The target was the C-terminal domain of the class-mu 28 kDa glutathione S-transferase from Schistosoma haematobium. Its site was a largely helical surface, with a hydrophobic patch bordered by charged side chains.

Target sequence: TEEEYYNVEKLIGQAEDLEHEYYKTLMKPEEEKQKIIKEILNGKVPVLLDIICESLKASTGKLAVGDKVTLADLVLIAVIDHVTDLDKEFLTGKYPEIHKHRENLLASSPRLAKYLSDRAATPF

The starting design was a 66-residue minibinder: MSELEMRFIRLLQKHLGHRVKSLSTIVITFNAMLDDEDVFKSIIATASDDDKAEFYRLYDELIAQQ

Backbone model:
């Protein structure tokens, strides 16, 4: 529907804003990188995560927009993994909608789930 | 990663490159497309007819290997 299309694009935009924050940390000397990580995790990252959680609460189904997997779900899970790369514990005990979304997506996506599990041992 | 998988991923990067910059997202999308044919069809819906044909050819070969 038009509403579903709009919500997919909206969520992709929200996830891309979060990815932009992640990109600030790339190709930096370690000391500068850690300073930037602290700044974004105390700044825009929590704000963007709250917005994303509200979008997930508004979903009519188990996933970002209803019950079917869309590009929004895939962009989101990729970007959330980048947040975990910055601070492995940042999401722990917070943002339950994001954790539930990941659980629901991977439950329906066994090849993707295996890839992500194996990726912890390799860069892809 | 097989030559077939790399060809699919390169085509997917071409198709999504204006929206998705991260290789991580492209590979995630690739795996999700192989999980669900409806996801595959949805992602390639806006591709050119030539690219759709190549997507289907590569997809059929990848599914046959599973």
């Amino acid at each position: 529907t038009e509403e579903e299309y709009y919500n997919v694009e909206k969520l992709i935009g929200q996830a891309e804003d979060l990815e932009h924050e992640y990109y600030k940390t790339l190709m930096k000397p370690e000391e500068e990188k850690q300073k930037i990580i602290k700044e974004i995790l105390n700044g825009k990252v929590p704000v963007l995560l709250d917005i994303i959680c509200e979008s997930l609460k508004a979903s009519t189904g188990k996933l970002a927009v209803g019950d079917k997997v869309t590009l929004a779900d895939l962009v989101l899970i990729a970007v959330i993994d980048h947040v975990t790369d910055l601070d492995k514990e940042f999401l722990t005990g917070k943002y339950p909608e994001i954790h539930k979304h990941r659980e629901n997506l991977l439950a329906s996506s066994p090849r993707l789930a295996k890839y992500l599990s194996d990726r912890a041992a390799t860069p892809f | 990663m097989s030559e077939l998988e790399m060809r699919f991923i390169r085509l997917l990067q071409k198709h999504l490159g204006h929206r998705v910059k991260s290789l991580s997202t492209i590979v995630i999308t690739f795996n999700a497309m192989l999980d669900d044919e409806d996801v595959f069809k949805s992602i390639i819906a806006t591709a050119s007819d030539d690219d759709k044909a190549e997507f289907y050819r590569l997809y059929d070969e990848l599914i046959a290997q599973q």

Nothing was measured, and every structure and outcome here is a computed prediction.

At the start, the binder's second helix supplied most of the interface. Its Ile28 lay among target Leu74, Ile77, Ala78, Leu112 and Leu116, while its Asp35 hydrogen-bonded to the backbone of target Arg111 and Leu112. From the first helix, binder Glu5 and Arg19 formed salt bridges with target Arg111 and Glu9, respectively. Each mutant was made from the best design so far, the incumbent, and compared with it.

With p.Val20Tyr + p.Ser24Leu engineered in, the binder was predicted to be about as tight a partner as before, and the incumbent stayed. In a binder loop, Tyr20 reached target Ile12, Leu71 and Val75. In the second helix, Leu24 traded a hydrogen bond to target Arg119 for packing against Ala78, His82, Tyr115 and Arg119. The added packing may merely have offset the lost contacts.

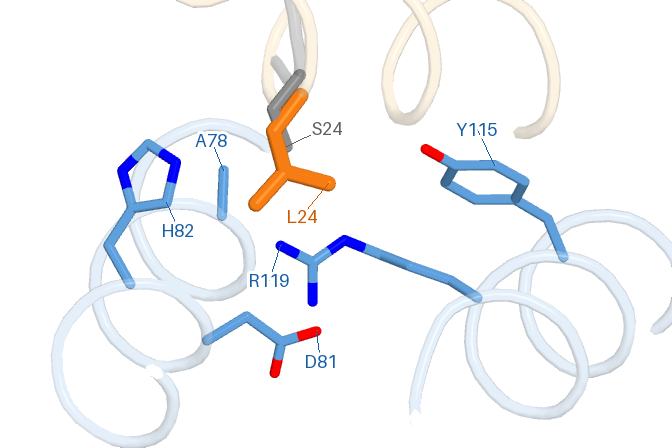
Replacement p.Ser24Leu, old side chain gray and new orange, with target Ala78, Asp81, His82, Tyr115 and Arg119 in blue. Dashes in these pictures mark polar contacts in a single prediction; the discussion ignores those that don't recur across predictions.

The p.Ser22Asn + p.Asp35Thr mutant was expected to bind less tightly than the incumbent and was dropped. Binder Asn22 gained a hydrogen bond to target Glu19, but Thr35 lost aspartate's bonds to the target backbone and rested against Tyr115. A carboxylate suits backbone amide groups, making that loss the likelier cause, although neither replacement was tested alone.

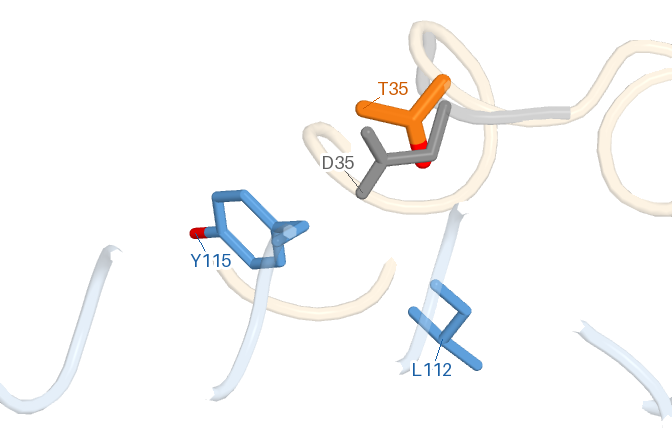
Replacement p.Asp35Thr near target Leu112 and Tyr115, with the old binder laid onto the new pose.

Engineered into the incumbent, p.Ser24Asp tightened predicted binding and was kept. Where serine had hydrogen-bonded to target Arg119, aspartate formed a salt bridge and added a hydrogen bond to target His82. A negative charge apparently suited this edge of the site.

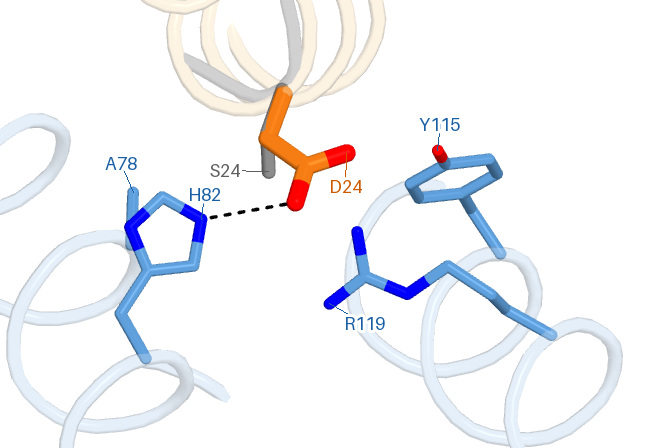
Replacement p.Ser24Asp with target Ala78, His82, Tyr115 and Arg119.

As a variant of the incumbent, p.Ser22Thr + p.Ile28Met + p.Ile43Met was modelled as a weaker binder and was discarded. Binder Thr22 only grazed target Tyr23. Met28 kept isoleucine's neighbours and added target Tyr115, while Met43, in the third helix, added target Thr70. Flexible methionines may have cost more to hold in place, and binder Glu5 lost its salt bridge, but no single replacement could be blamed.

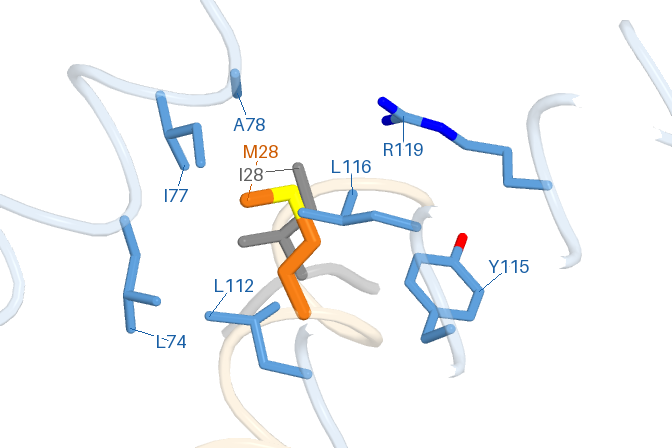
Replacement p.Ile28Met among target Leu74, Ile77, Ala78, Leu112, Tyr115 and Leu116.

For the p.Lys21His mutant, predicted binding persisted almost unchanged, so the incumbent stood. Like lysine, this loop histidine leaned against target Tyr23, and it also hydrogen-bonded to target Glu16. Surface hydrogen bonds compete with water, which may explain the lack of benefit.

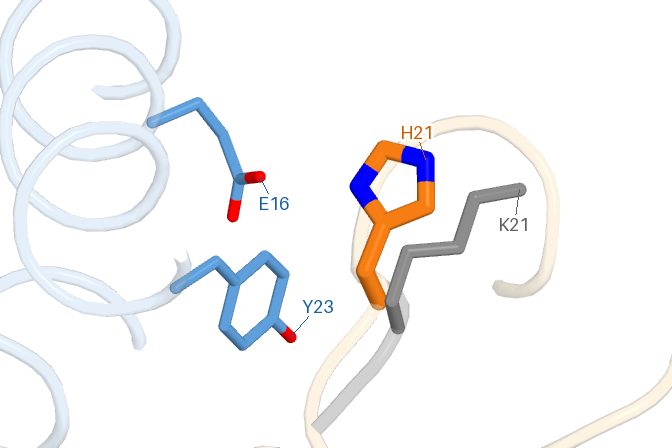
Replacement p.Lys21His beside target Glu16 and Tyr23.

With p.Lys21His + p.Thr25Ala built in, the target was predicted to find the binder a slightly tighter partner, and both replacements were carried forward. Binder His21 bonded to target Glu16 and made a backbone hydrogen bond with Tyr23. In the second helix, Ala25 kept threonine's contact with target Val75 but not Ala78. Since histidine alone had been neutral, the smaller residue at 25 probably tipped the balance, perhaps by letting the loop settle.

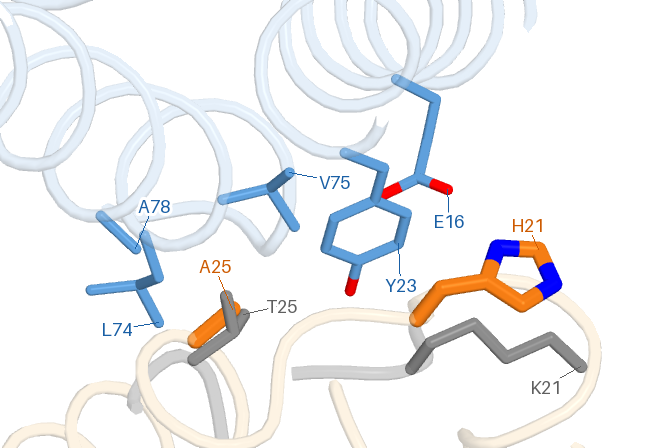
Replacements p.Lys21His + p.Thr25Ala with target Glu16, Tyr23, Leu74, Val75 and Ala78.

The p.Ala32Gly + p.Asp38Glu + p.Asp49Pro mutant was expected to bind more tightly than the incumbent and took its place. Binder Gly32 gave up most of alanine's contact with target Leu74, while nearby binder Thr29 gained target Leu71. Positions 38 and 49, in the third and fourth helices, had no lasting contact with the target before or after. The contacts did not explain the gain.

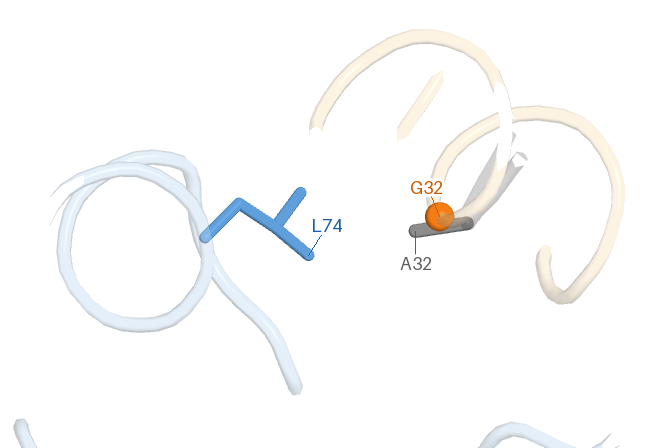
Replacement p.Ala32Gly beside target Leu74.

Introduced into the incumbent, p.Asp35Trp greatly loosened modelled binding and was rejected. Tryptophan lay against target Arg111, Leu112 and Tyr115, but the backbone hydrogen bonds vanished, along with the contacts to target Ser109 and Pro110. As the threonine mutant had hinted, this spot seemed to need a small hydrogen-bond acceptor such as aspartate, for which packing was no substitute.

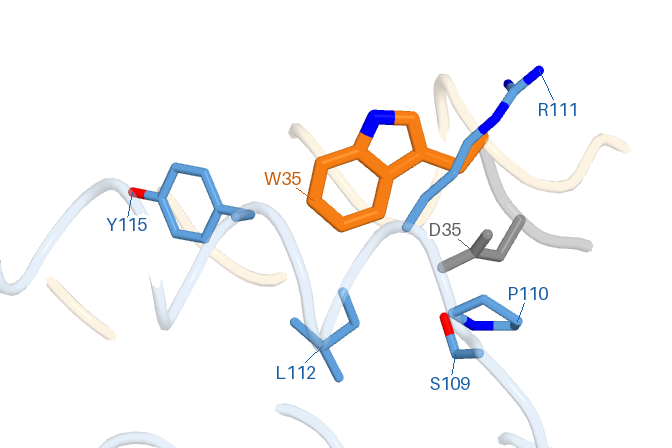
Replacement p.Asp35Trp with target Ser109, Pro110, Arg111, Leu112 and Tyr115.

As a variant of the incumbent, p.Leu34Met was a slightly stronger binder in the prediction and was adopted. Both side chains rested on target Arg111 from the second helix, and binder Phe30 now touched it too. Unbranched methionine may have fitted better along the arginine's hydrocarbon stem.

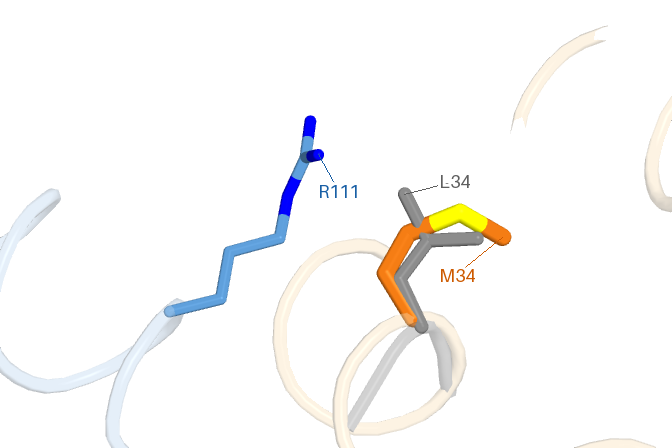
Replacement p.Leu34Met beside target Arg111.

For the p.His21Met mutant, computed binding deteriorated, and histidine stayed. Methionine preserved the backbone hydrogen bonds and spread across target Glu16, Glu19, His20 and Tyr23. However, the side-chain bond to Glu16 disappeared, as did the bond from binder Ser22 to target Glu19. A greasy side chain was probably a poor match for this acidic stretch.

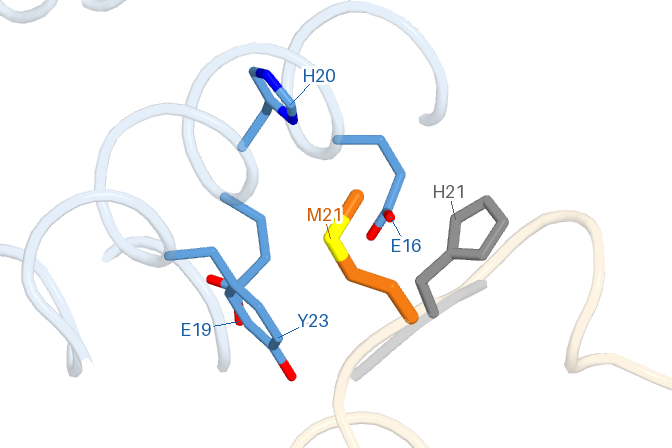
Replacement p.His21Met with target Glu16, Glu19, His20 and Tyr23.

With p.Glu5Trp + p.Thr29Phe engineered in, the binder was predicted to be a far looser partner and was set aside. Binder Trp5 surrendered the salt bridge to target Arg111 and found no stable contact in return. Phe29 added target Val75 to threonine's Leu71 and Leu74, but its bulk may have displaced binder Leu16 and Val20, which lost their hold on that patch. Either replacement could have been responsible.

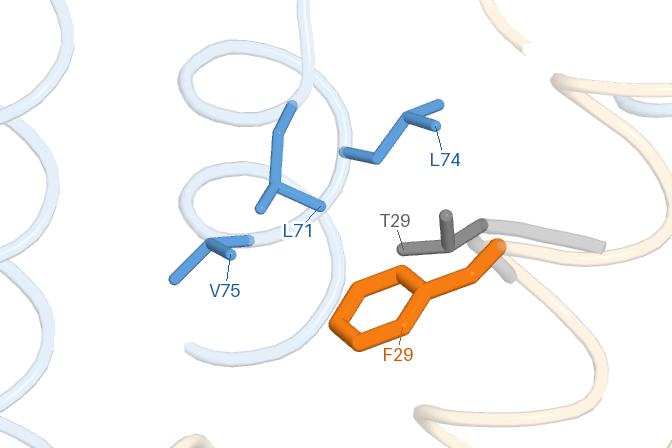
Replacement p.Thr29Phe with target Leu71, Leu74 and Val75.

The p.Ile28Asp + p.Asn31Val mutant was expected to bind far less tightly than the incumbent and was not kept. Binder Ile28 had filled the hydrophobic patch, and Asn31 had hydrogen-bonded to target Arg111. The mutant could not be placed reliably, so its contacts were unknown. Putting a charge among leucines while removing a polar bond was a plausible cause.

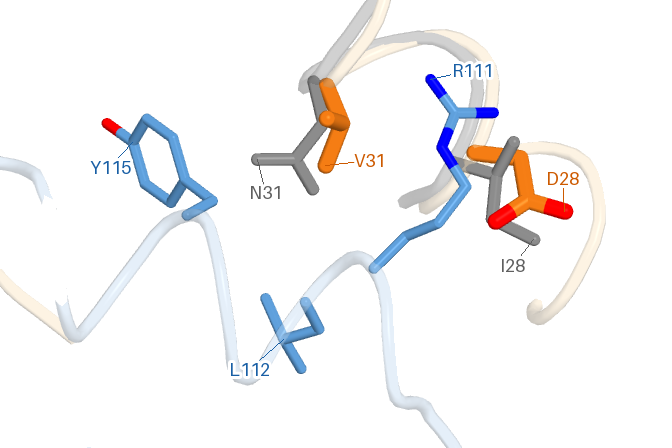
Replacements p.Ile28Asp + p.Asn31Val near target Arg111, Leu112 and Tyr115, with the old binder laid onto the new pose.

Engineered into the incumbent, p.Ile28Glu + p.Gly32Ile sharply loosened predicted binding and was also dropped. Binder Glu28 formed a salt bridge with target Arg119, yet sat among hydrophobic residues and near the like charge of target Asp81. Ile32 pressed against target Val69, Leu105 and Leu112, where glycine had taken little room. Charge burial, repulsion and crowding may all have contributed.

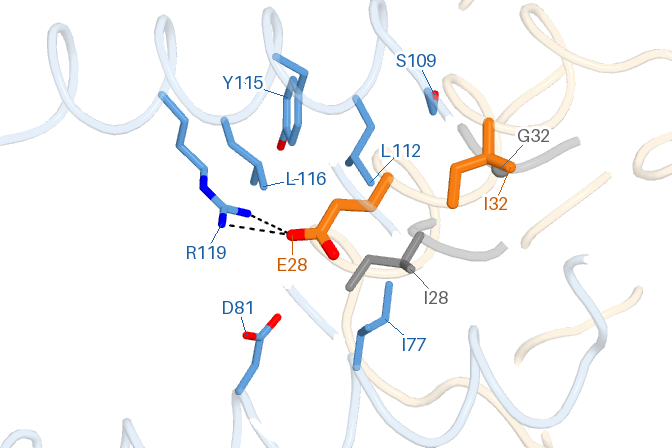
Replacements p.Ile28Glu + p.Gly32Ile with target Ile77, Asp81, Leu112, Tyr115, Leu116 and Arg119.

As a variant of the incumbent, p.His21Phe was modelled as a weaker binder and was rejected. The ring moved to target Val75, abandoning histidine's hydrogen bonds with Glu16 and Tyr23, and binder Ser22 lost target Glu19. Together with the methionine result, this suggested that the loop was better served by a polar residue at 21.

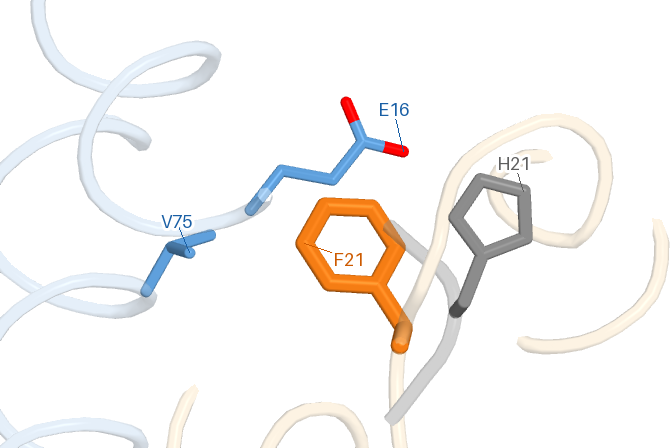
Replacement p.His21Phe with target Glu16 and Val75.

For the p.Val27Ile mutant, predicted binding remained about the same, and valine stayed. Either side chain met target Tyr115 from the second helix, so the extra carbon reached no new partner. The binder loop lost some hydrogen bonding without evident cost.

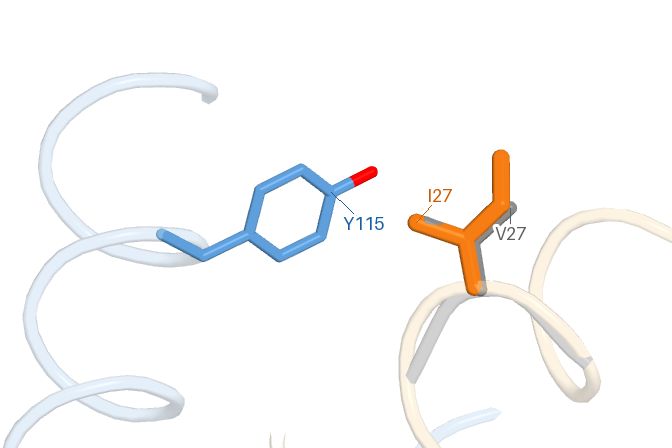
Replacement p.Val27Ile beside target Tyr115.

The best design overall carried p.Lys21His + p.Ser24Asp + p.Thr25Ala + p.Ala32Gly + p.Leu34Met + p.Asp38Glu + p.Asp49Pro. It was predicted to bind far better than the start, with a confidently modelled interface.

Final sequence: MSELEMRFIRLLQKHLGHRVHSLDAIVITFNGMMDDEEVFKSIIATASPDDKAEFYRLYDELIAQQ

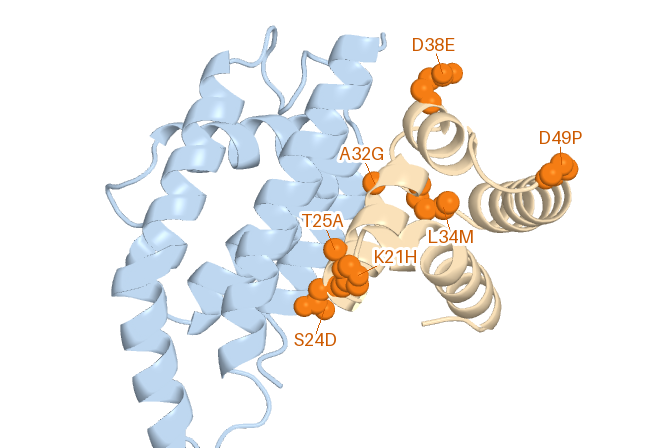
The whole final complex, target pale blue and binder pale orange, with side chains that differ from the start as orange spheres.

Against this target, the predictions favored a binder anchored by its second helix, with hydrophobic Ile28 in the patch around target Leu74, Leu112 and Leu116, and Asp35 bonded to the backbone of target Arg111 and Leu112. They also favored aspartate at binder position 24, which kept its bond to target His82 in the final model, though the Arg119 salt bridge was no longer evident. Binder Glu5, Phe30, Asn31 and Met34 surrounded target Arg111 with charge, hydrogen bonding and packing, while a polar residue at binder position 21 suited the surface near target Glu16. The predictions went against hydrophobic side chains at binder position 21 and against giving up Asp35. On the less certain evidence of combined replacements, they also disfavored acids at 28, bulk at 29 or 32, and the loss of Glu5.